Scientist: The target is a 2OG-Fe(II) oxygenase, with this sequence: MIGSTHPLLQMWGYKYRHDQPATHPHADFAAVNVNFWITADAANQNPDSGGLIVYDIEAPKEWDFDTYNRQGNRISDFLQESAAQSIAIPYRCNRAVIFNSDLFHATAPLAFLPGYANQRINITNAVR

The starting minibinder is: MLRLVYESDLIRVYLSDDELVIQIDDKLGLDPLDFIQSIKIIIRKNYVEIILPNGEIARVPKNF

This is the structural model for those sequences.
Amino acid sequence: MIGSTHPLLQMWGYKYRHDQPATHPHADFAAVNVNFWITADAANQNPDSGGLIVYDIEAPKEWDFDTYNRQGNRISDFLQESAAQSIAIPYRCNRAVIFNSDLFHATAPLAFLPGYANQRINITNAVR
Amino acid sequence: MLRLVYESDLIRVYLSDDELVIQIDDKLGLDPLDFIQSIKIIIRKNYVEIILPNGEIARVPKNF
């Protein structure tokens, strides 16, 4: 359960393709993101990756959803122009990452074992 | 840079300028989905409160 005074917990599971390349950076403007990782570490063939990249730059407040979430080239240009820095948080089973959802972030490149049971699963929560 | 800000038999919590990372101890033998349903994460103005199934309460600073 995640929240503030009267938490509304919304959870969804997201299953990734085992060899998915890094996603383009995006923001969600959902106050706080909580990402939980539940797939066993034995499925991850690259323990230094497979997790999350979080940038130190928030999406501009005036950007609309399509711009801050989907326009990858514009987002990449903005991050470069802002000299944005990032931190890579490697995948680990039973790890949660909590951050301001206004920050740009991306899934790091995946190298999981093939097969349905081995695919990376992200349990995502958003709380305002 | 992530730095350790809380440690117990159940969890380790790390803090950076922009994120908080919680690592649950693998030795607990908990199914990850059961663990998610057993903990409570409360985001307060200046800190995050993590309530564990054994009654342990971790209060950690936040930068976001």

Colleague: Every structure and binding outcome here is predicted by computation, not measured.

Scientist: Step one puts leucine in place of the binder's Ile22, whose strand pairs with target Ala96, and arginine in place of Lys62, which has no steady contact. Where does predicted binding stand?

Colleague: Ahead of the starting design, so this becomes the parent. Leu22 keeps the backbone hydrogen bond and also reaches target Ile98, while Arg62 grazes target Val32. Either mutation could be responsible.

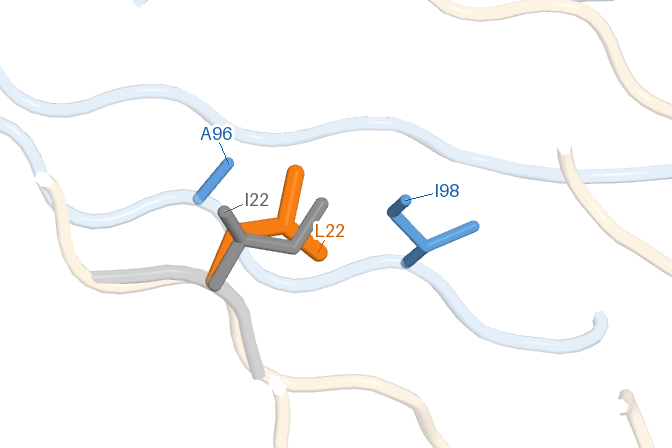
Leucine in place of Ile22, near Ala96 and Ile98, with the old side chain gray, the new one orange and target residues blue. These views use one predicted model apiece and draw its polar contacts as dashes; some don't hold up in repeat predictions, and the text doesn't count them.

Scientist: Step two has isoleucine in place of Leu22, which touches target Ala96 and Ile98, and glycine in place of Ser38, which has no lasting contact. What is the expected outcome?

Colleague: Likely comparable, so the parent stays. Ile22 loses Ile98 but keeps its backbone bond, and Gly38 adds no contact. The strand pairing may matter more than which isomer sits there.

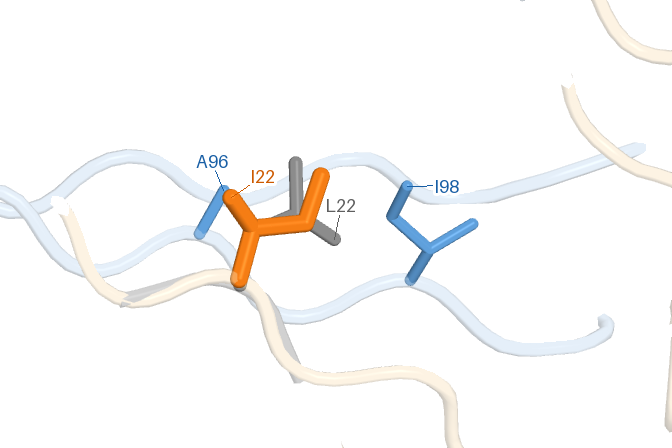
Isoleucine in place of Leu22, near target Ala96 and Ile98.

Scientist: Suppose asparagine in place of Asp18, against target Leu103, and proline in place of Ile36, against target Phe36, Ile38 and Ile123. Would the binder be poorer?

Colleague: No, it is predicted to be better, and both mutations carry forward. Asn18 still meets Leu103. Pro36 gives up Ile38, which the binder's Phe35 picks up, along with target Arg95 and Ala96. Removing a negative charge near target Asp56 may help, as may the smaller residue beside Phe35.

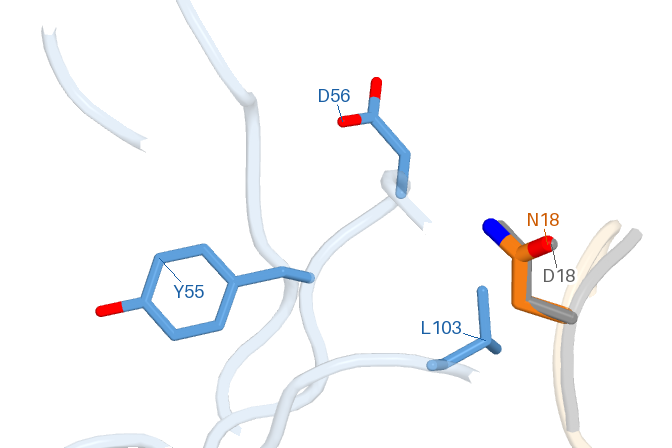
Asparagine in place of Asp18, near target Tyr55, Asp56 and Leu103.

Scientist: Take leucine in place of Ile41, which rests on target Phe36 and Ile98, and leucine in place of Ile43, on target Val32. Does that compromise binding?

Colleague: Yes, binding is predicted to suffer, and the parent stays. Leu43 keeps Val32, but Leu41 trades Phe36 for Val34, and the binder's Phe35 loses target Ile38 and Asn94. Isoleucine's branching near the backbone favors strands and may fit this hydrophobic surface better.

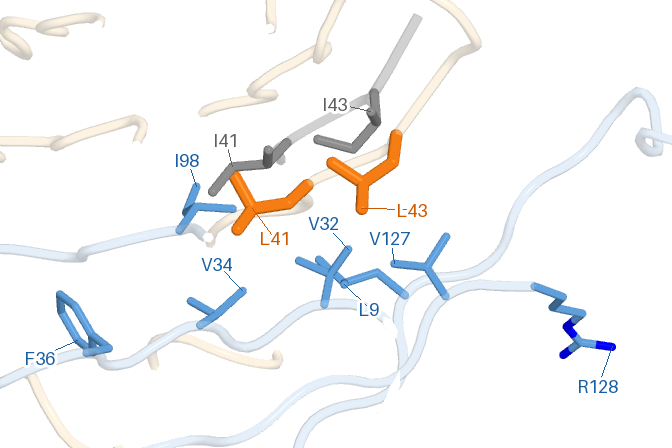
Leucines in place of Ile41 and Ile43, near target Val32, Val34, Phe36 and Ile98.

Scientist: Consider tryptophan in place of Phe35, which nestles among target Phe36, Ile38, Asn94, Arg95 and Ala96, and glutamate in place of Arg62, which grazes target Val32. Where does that stand?

Colleague: Far behind the parent in predicted binding, so both are dropped. The binder docks differently, with Trp35 among target Leu9, Met11, Val34, Phe36 and Ile123, and hydrogen-bonded to Asn125. Glu62 has no steady partner. The larger ring may not fit the original site, though the charge reversal could also contribute.

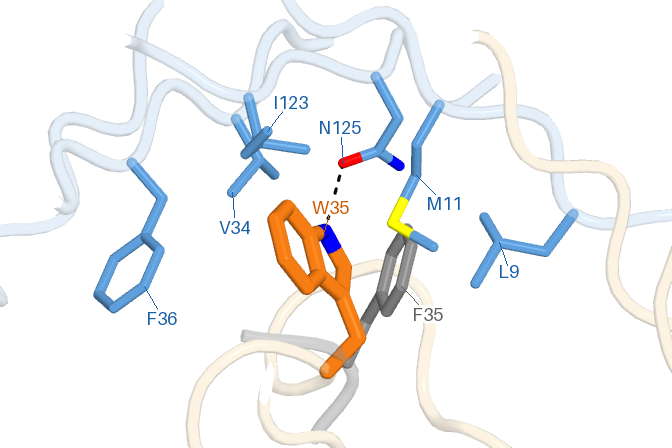
Tryptophan in place of Phe35, near target Met11, Phe36 and Asn125, with the old binder overlaid on the new pose.

Scientist: Now take arginine in place of Leu20, which pairs with target Ile98, and tyrosine in place of Phe35, from that site around target Phe36 and Asn94. What should we expect?

Colleague: Likely comparable binding, so the parent is unchanged. The strand pairing slides along, and Arg20 forms a salt bridge with target Glu58 and a hydrogen bond to Asp56's backbone. Tyr35 stays against Phe36 and Arg95 and hydrogen-bonds to Asn94's backbone. A similar ring seems tolerated, and the polar gains may offset lost packing.

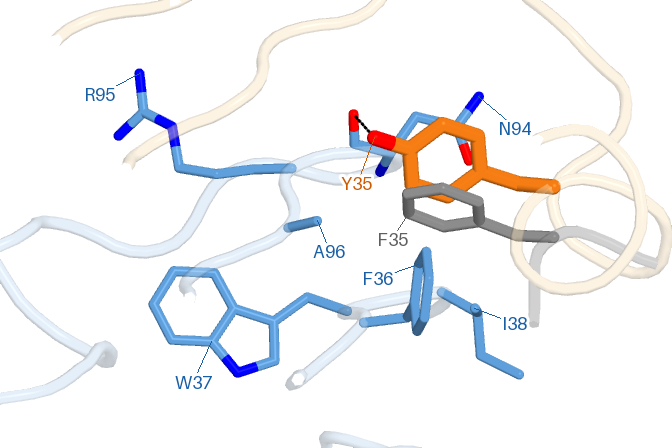
Tyrosine in place of Phe35, near target Phe36, Asn94 and Arg95.

Scientist: Suppose leucine in place of Gln23, which hydrogen-bonds to target Arg95 and the backbone of Cys93 and Asn94, and leucine in place of Phe35, beside target Phe36. Would it bind more poorly?

Colleague: Yes, far more poorly by prediction, and neither is kept. No reliable binding arrangement emerges, so new contacts can't be assigned. Leucine supplies neither glutamine's side-chain hydrogen bonds nor phenylalanine's broad face, and either loss might be decisive.

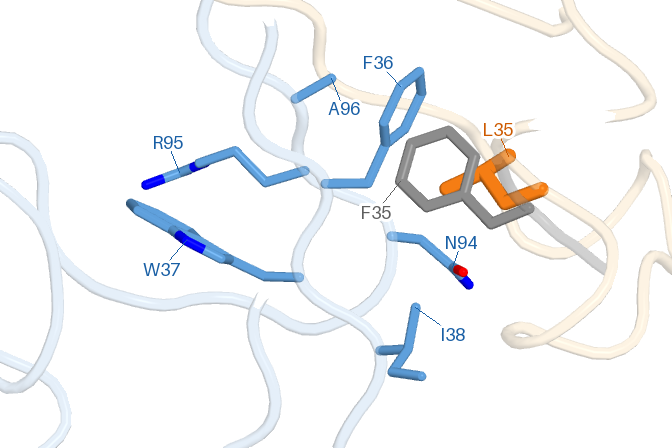
Leucine in place of Phe35, with target Phe36, Ile38, Asn94 and Arg95.

Scientist: Does binding suffer with glutamate in place of Asp9, which has no steady contact, and alanine in place of Glu19, which lies against target Ile89, Val97 and Phe99?

Colleague: It doesn't; predicted binding strengthens, making this the parent. Glu9 remains unengaged and Ala19 only brushes that patch, but neighboring Asn18 now meets target Val54 and Asp56, hydrogen-bonding to Val54's backbone. Taking a carboxylate off a hydrophobic surface plausibly helps, although that mutation isn't tested alone.

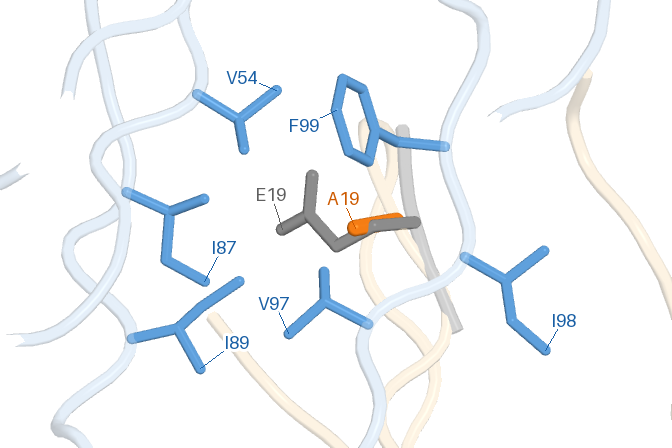
Alanine in place of Glu19, near target Ile89, Val97 and Phe99.

Scientist: Where does the binder stand with isoleucine in place of Leu22, paired with target Ala96, and histidine in place of Arg44, which skims target Thr5?

Colleague: Level with the parent in the prediction, so the parent stays. Ile22 preserves the pairing, His44 has no steady contact, and Asn18 loses its hydrogen bond. Again, position 22 seems to accept either isomer.

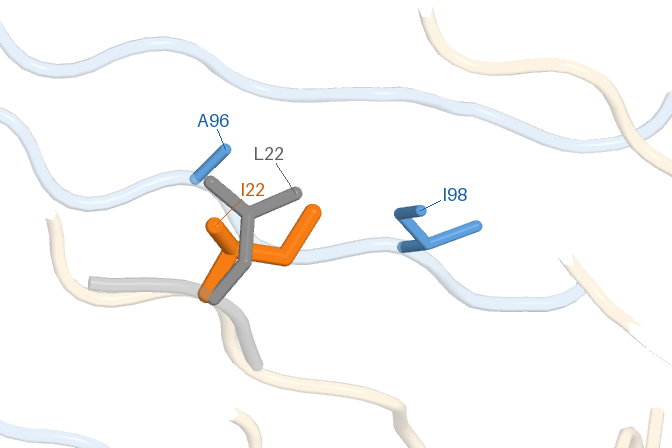
Isoleucine in place of Leu22, beside target Ala96 and Ile98.

Scientist: What is expected of proline in place of Ser16, which just reaches target Ile87, and lysine in place of Phe35, seated between target Phe36 and Asn94?

Colleague: Likely impaired binding, so neither carries forward. Pro16 settles against Ile87, but the binder's Leu2 loses that contact, and Lys35 holds nothing steadily. A flexible, charged chain probably can't replace the ring's packing, and proline may also disturb its own strand.

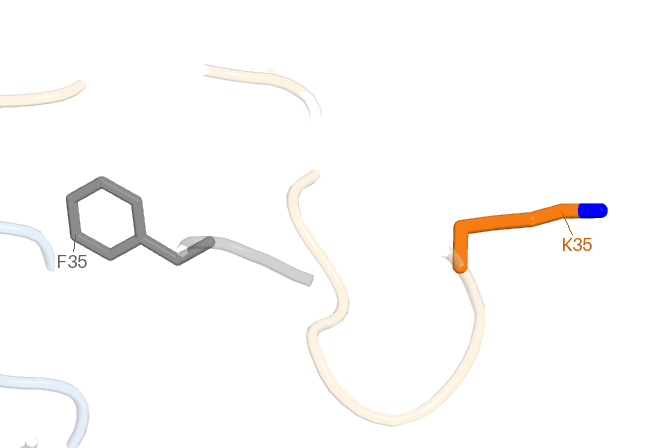
Lysine in place of Phe35, with the old binder overlaid on the new pose and no target residue near enough to draw.

Scientist: Suppose methionine in place of Leu20 and tryptophan in place of Leu22, which pair with target Ile98 and Ala96 respectively. Would that be a poorer binder?

Colleague: Yes, it is modelled as poorer, and the parent remains. The strand slips so that Trp22 pairs with Ile98 and Met20's backbone bonds to target Asn100, while Asn18 loses its contacts. Tryptophan may be too bulky over Ala96. A similar slip is tolerated with Arg20, but methionine can't supply that salt bridge.

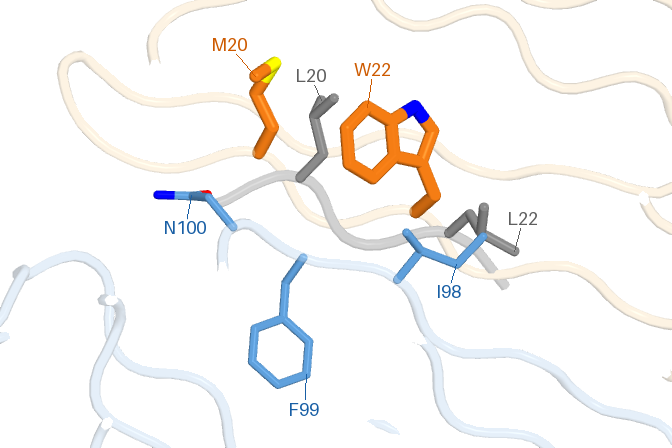
Methionine in place of Leu20 and tryptophan in place of Leu22, near target Ile98, Phe99 and Asn100, with the old binder overlaid on the new pose.

Scientist: Take aspartate in place of Asn18, which touches target Asp56 and bonds to Val54's backbone, and lysine in place of Arg44, which skims target Thr5. Is binding compromised?

Colleague: Yes, according to the prediction, so both are discarded. Asp18 loses Val54 and lies against Asp56 and Leu103, while Lys44 has no lasting contact. Aspartate lacks asparagine's hydrogen-bond donor and puts like charges together. That reading agrees with step three, though both steps include another mutation.

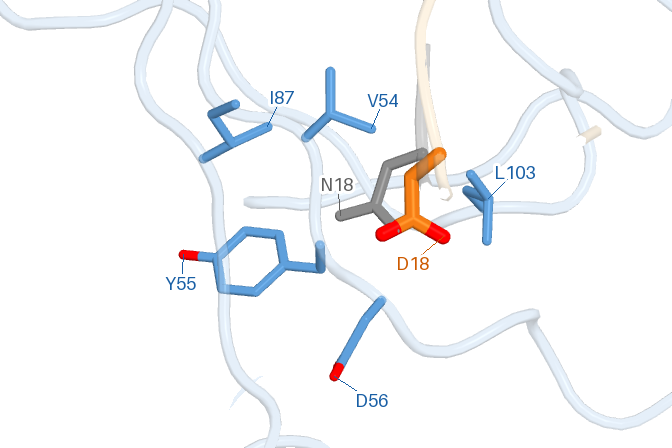
Aspartate in place of Asn18, near target Val54, Asp56 and Leu103.

Scientist: Consider valine in place of Pro32, against target Ile38, Cys93 and Asn94, and threonine in place of Phe35, which shares Ile38 and Asn94. Where does this variant fall?

Colleague: Behind the parent in computed binding, so it isn't kept. The binder shifts, neither new residue holds the target, and Gln23 loses its bond to Asn94's backbone. Threonine is probably too small for the ring's site, and valine may alter how the helix sits.

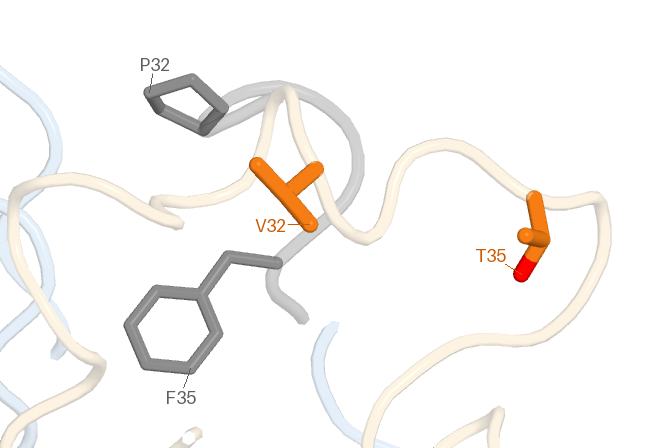
Valine in place of Pro32 and threonine in place of Phe35, with the old binder overlaid on the new pose and no target residue near enough to draw.

Scientist: What is the outlook for aspartate in place of Pro32, on target Ile38, Cys93 and Asn94, and proline in place of Ile41, on target Val34, Phe36 and Ile98?

Colleague: Binding is likely impaired, and the parent stays. Asp32 retains only Ile38, and Pro41 loses Phe36, as Leu41 does. A charge probably suits Ile38 poorly, while proline has less reach and lacks the backbone NH that strands use.

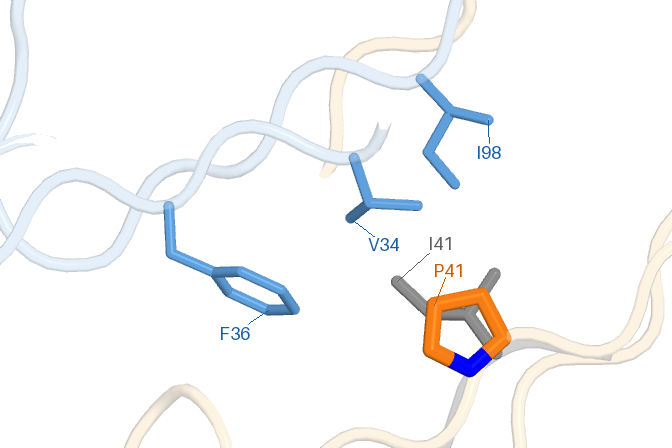
Proline in place of Ile41, near target Val34, Phe36 and Ile98.

Scientist: Suppose phenylalanine in place of Leu2, which touches target Ile87, and arginine in place of Leu30, whose backbone bonds to target Asn94. Would binding be poorer?

Colleague: Yes, predicted binding is poorer, so neither stays. The binder adopts another orientation, with Phe2 against target Tyr55, Asp56, Ser86 and Ile87, and Arg30 disengaged. Phe2's wider contact apparently doesn't compensate, but the contacts don't reveal which mutation drives the move.

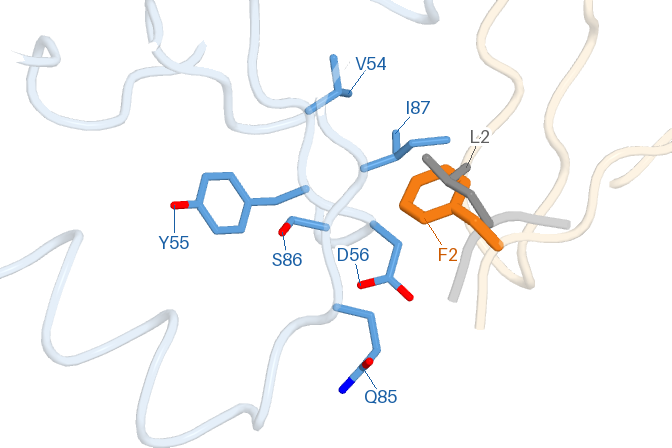
Phenylalanine in place of Leu2, near target Tyr55, Asp56, Ser86 and Ile87, with the old binder overlaid on the new pose.

Scientist: Does methionine in place of Val21, against target Ile89 and Arg95, with phenylalanine in place of Pro36, against target Phe36 and Ile123, compromise binding?

Colleague: Yes, severely in the prediction, and the parent stands. The binder shifts, with Met21 reaching target Val54, Ile87, Ile89 and Phe99. Its new phenylalanine meets target Met11 and Phe36, and Asn18 loses its contacts. Either larger side chain may prevent the original fit.

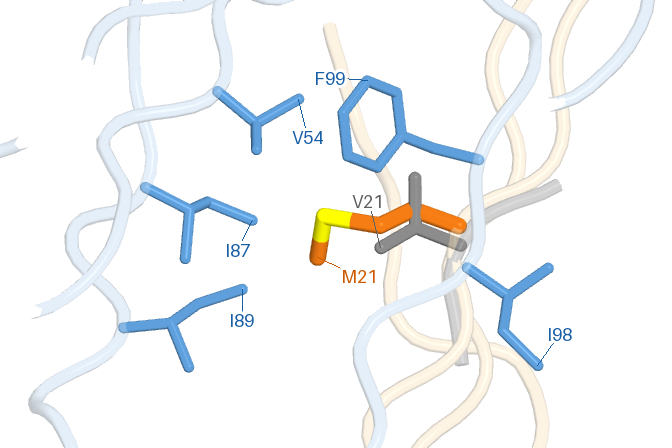
Methionine in place of Val21, near target Val54, Ile87, Ile89 and Phe99, with the old binder overlaid on the new pose.

Scientist: Which design is best overall?

Colleague: The one from step eight, carrying Glu9, Asn18, Ala19, Leu22, Pro36 and Arg62. It is predicted to bind far better than the start, with a confidently modelled interface. Its sequence is: MLRLVYESELIRVYLSDNALVLQIDDKLGLDPLDFPQSIKIIIRKNYVEIILPNGEIARVPRNF

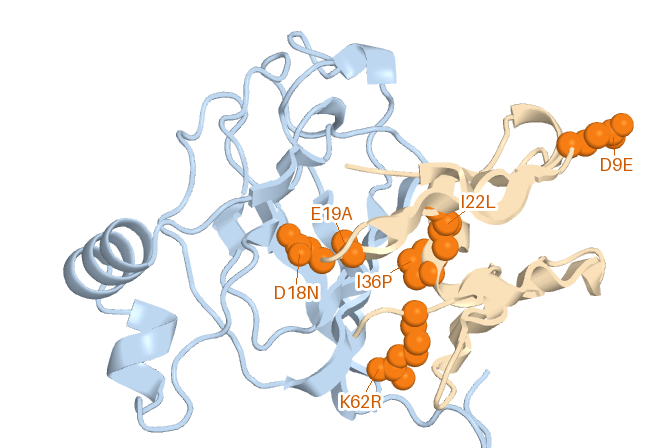
The final complex, with the target pale blue, the binder pale orange and side chains that differ from the start as orange spheres.

Scientist: So what does this target want from a binder?

Colleague: The predictions favor a strand in which binder residues 20, 22 and 24 pair with target Ile98, Ala96 and Asn94. Along it, they favor compact valine at 21, leucine or isoleucine at 22, and hydrogen-bonding glutamine at 23. Just before it, neutral asparagine at 18 suits target Val54 and Asp56, and alanine at 19 suits the hydrophobic patch.

On the helix, they favor phenylalanine at 35, or possibly tyrosine, against target Phe36 and Asn94, with prolines at 32 and 36. The binder's Ile41, Ile43 and Phe64 cover the hydrophobic surface around target Val32, Val34 and Ile98.

They disfavor acids at 18, 19 and 32, added bulk at 21, 22 and 36, leucine or proline at 41, and tryptophan or the nonaromatic residues tried at 35. Since the mutations come in pairs, each of these preferences remains an inference.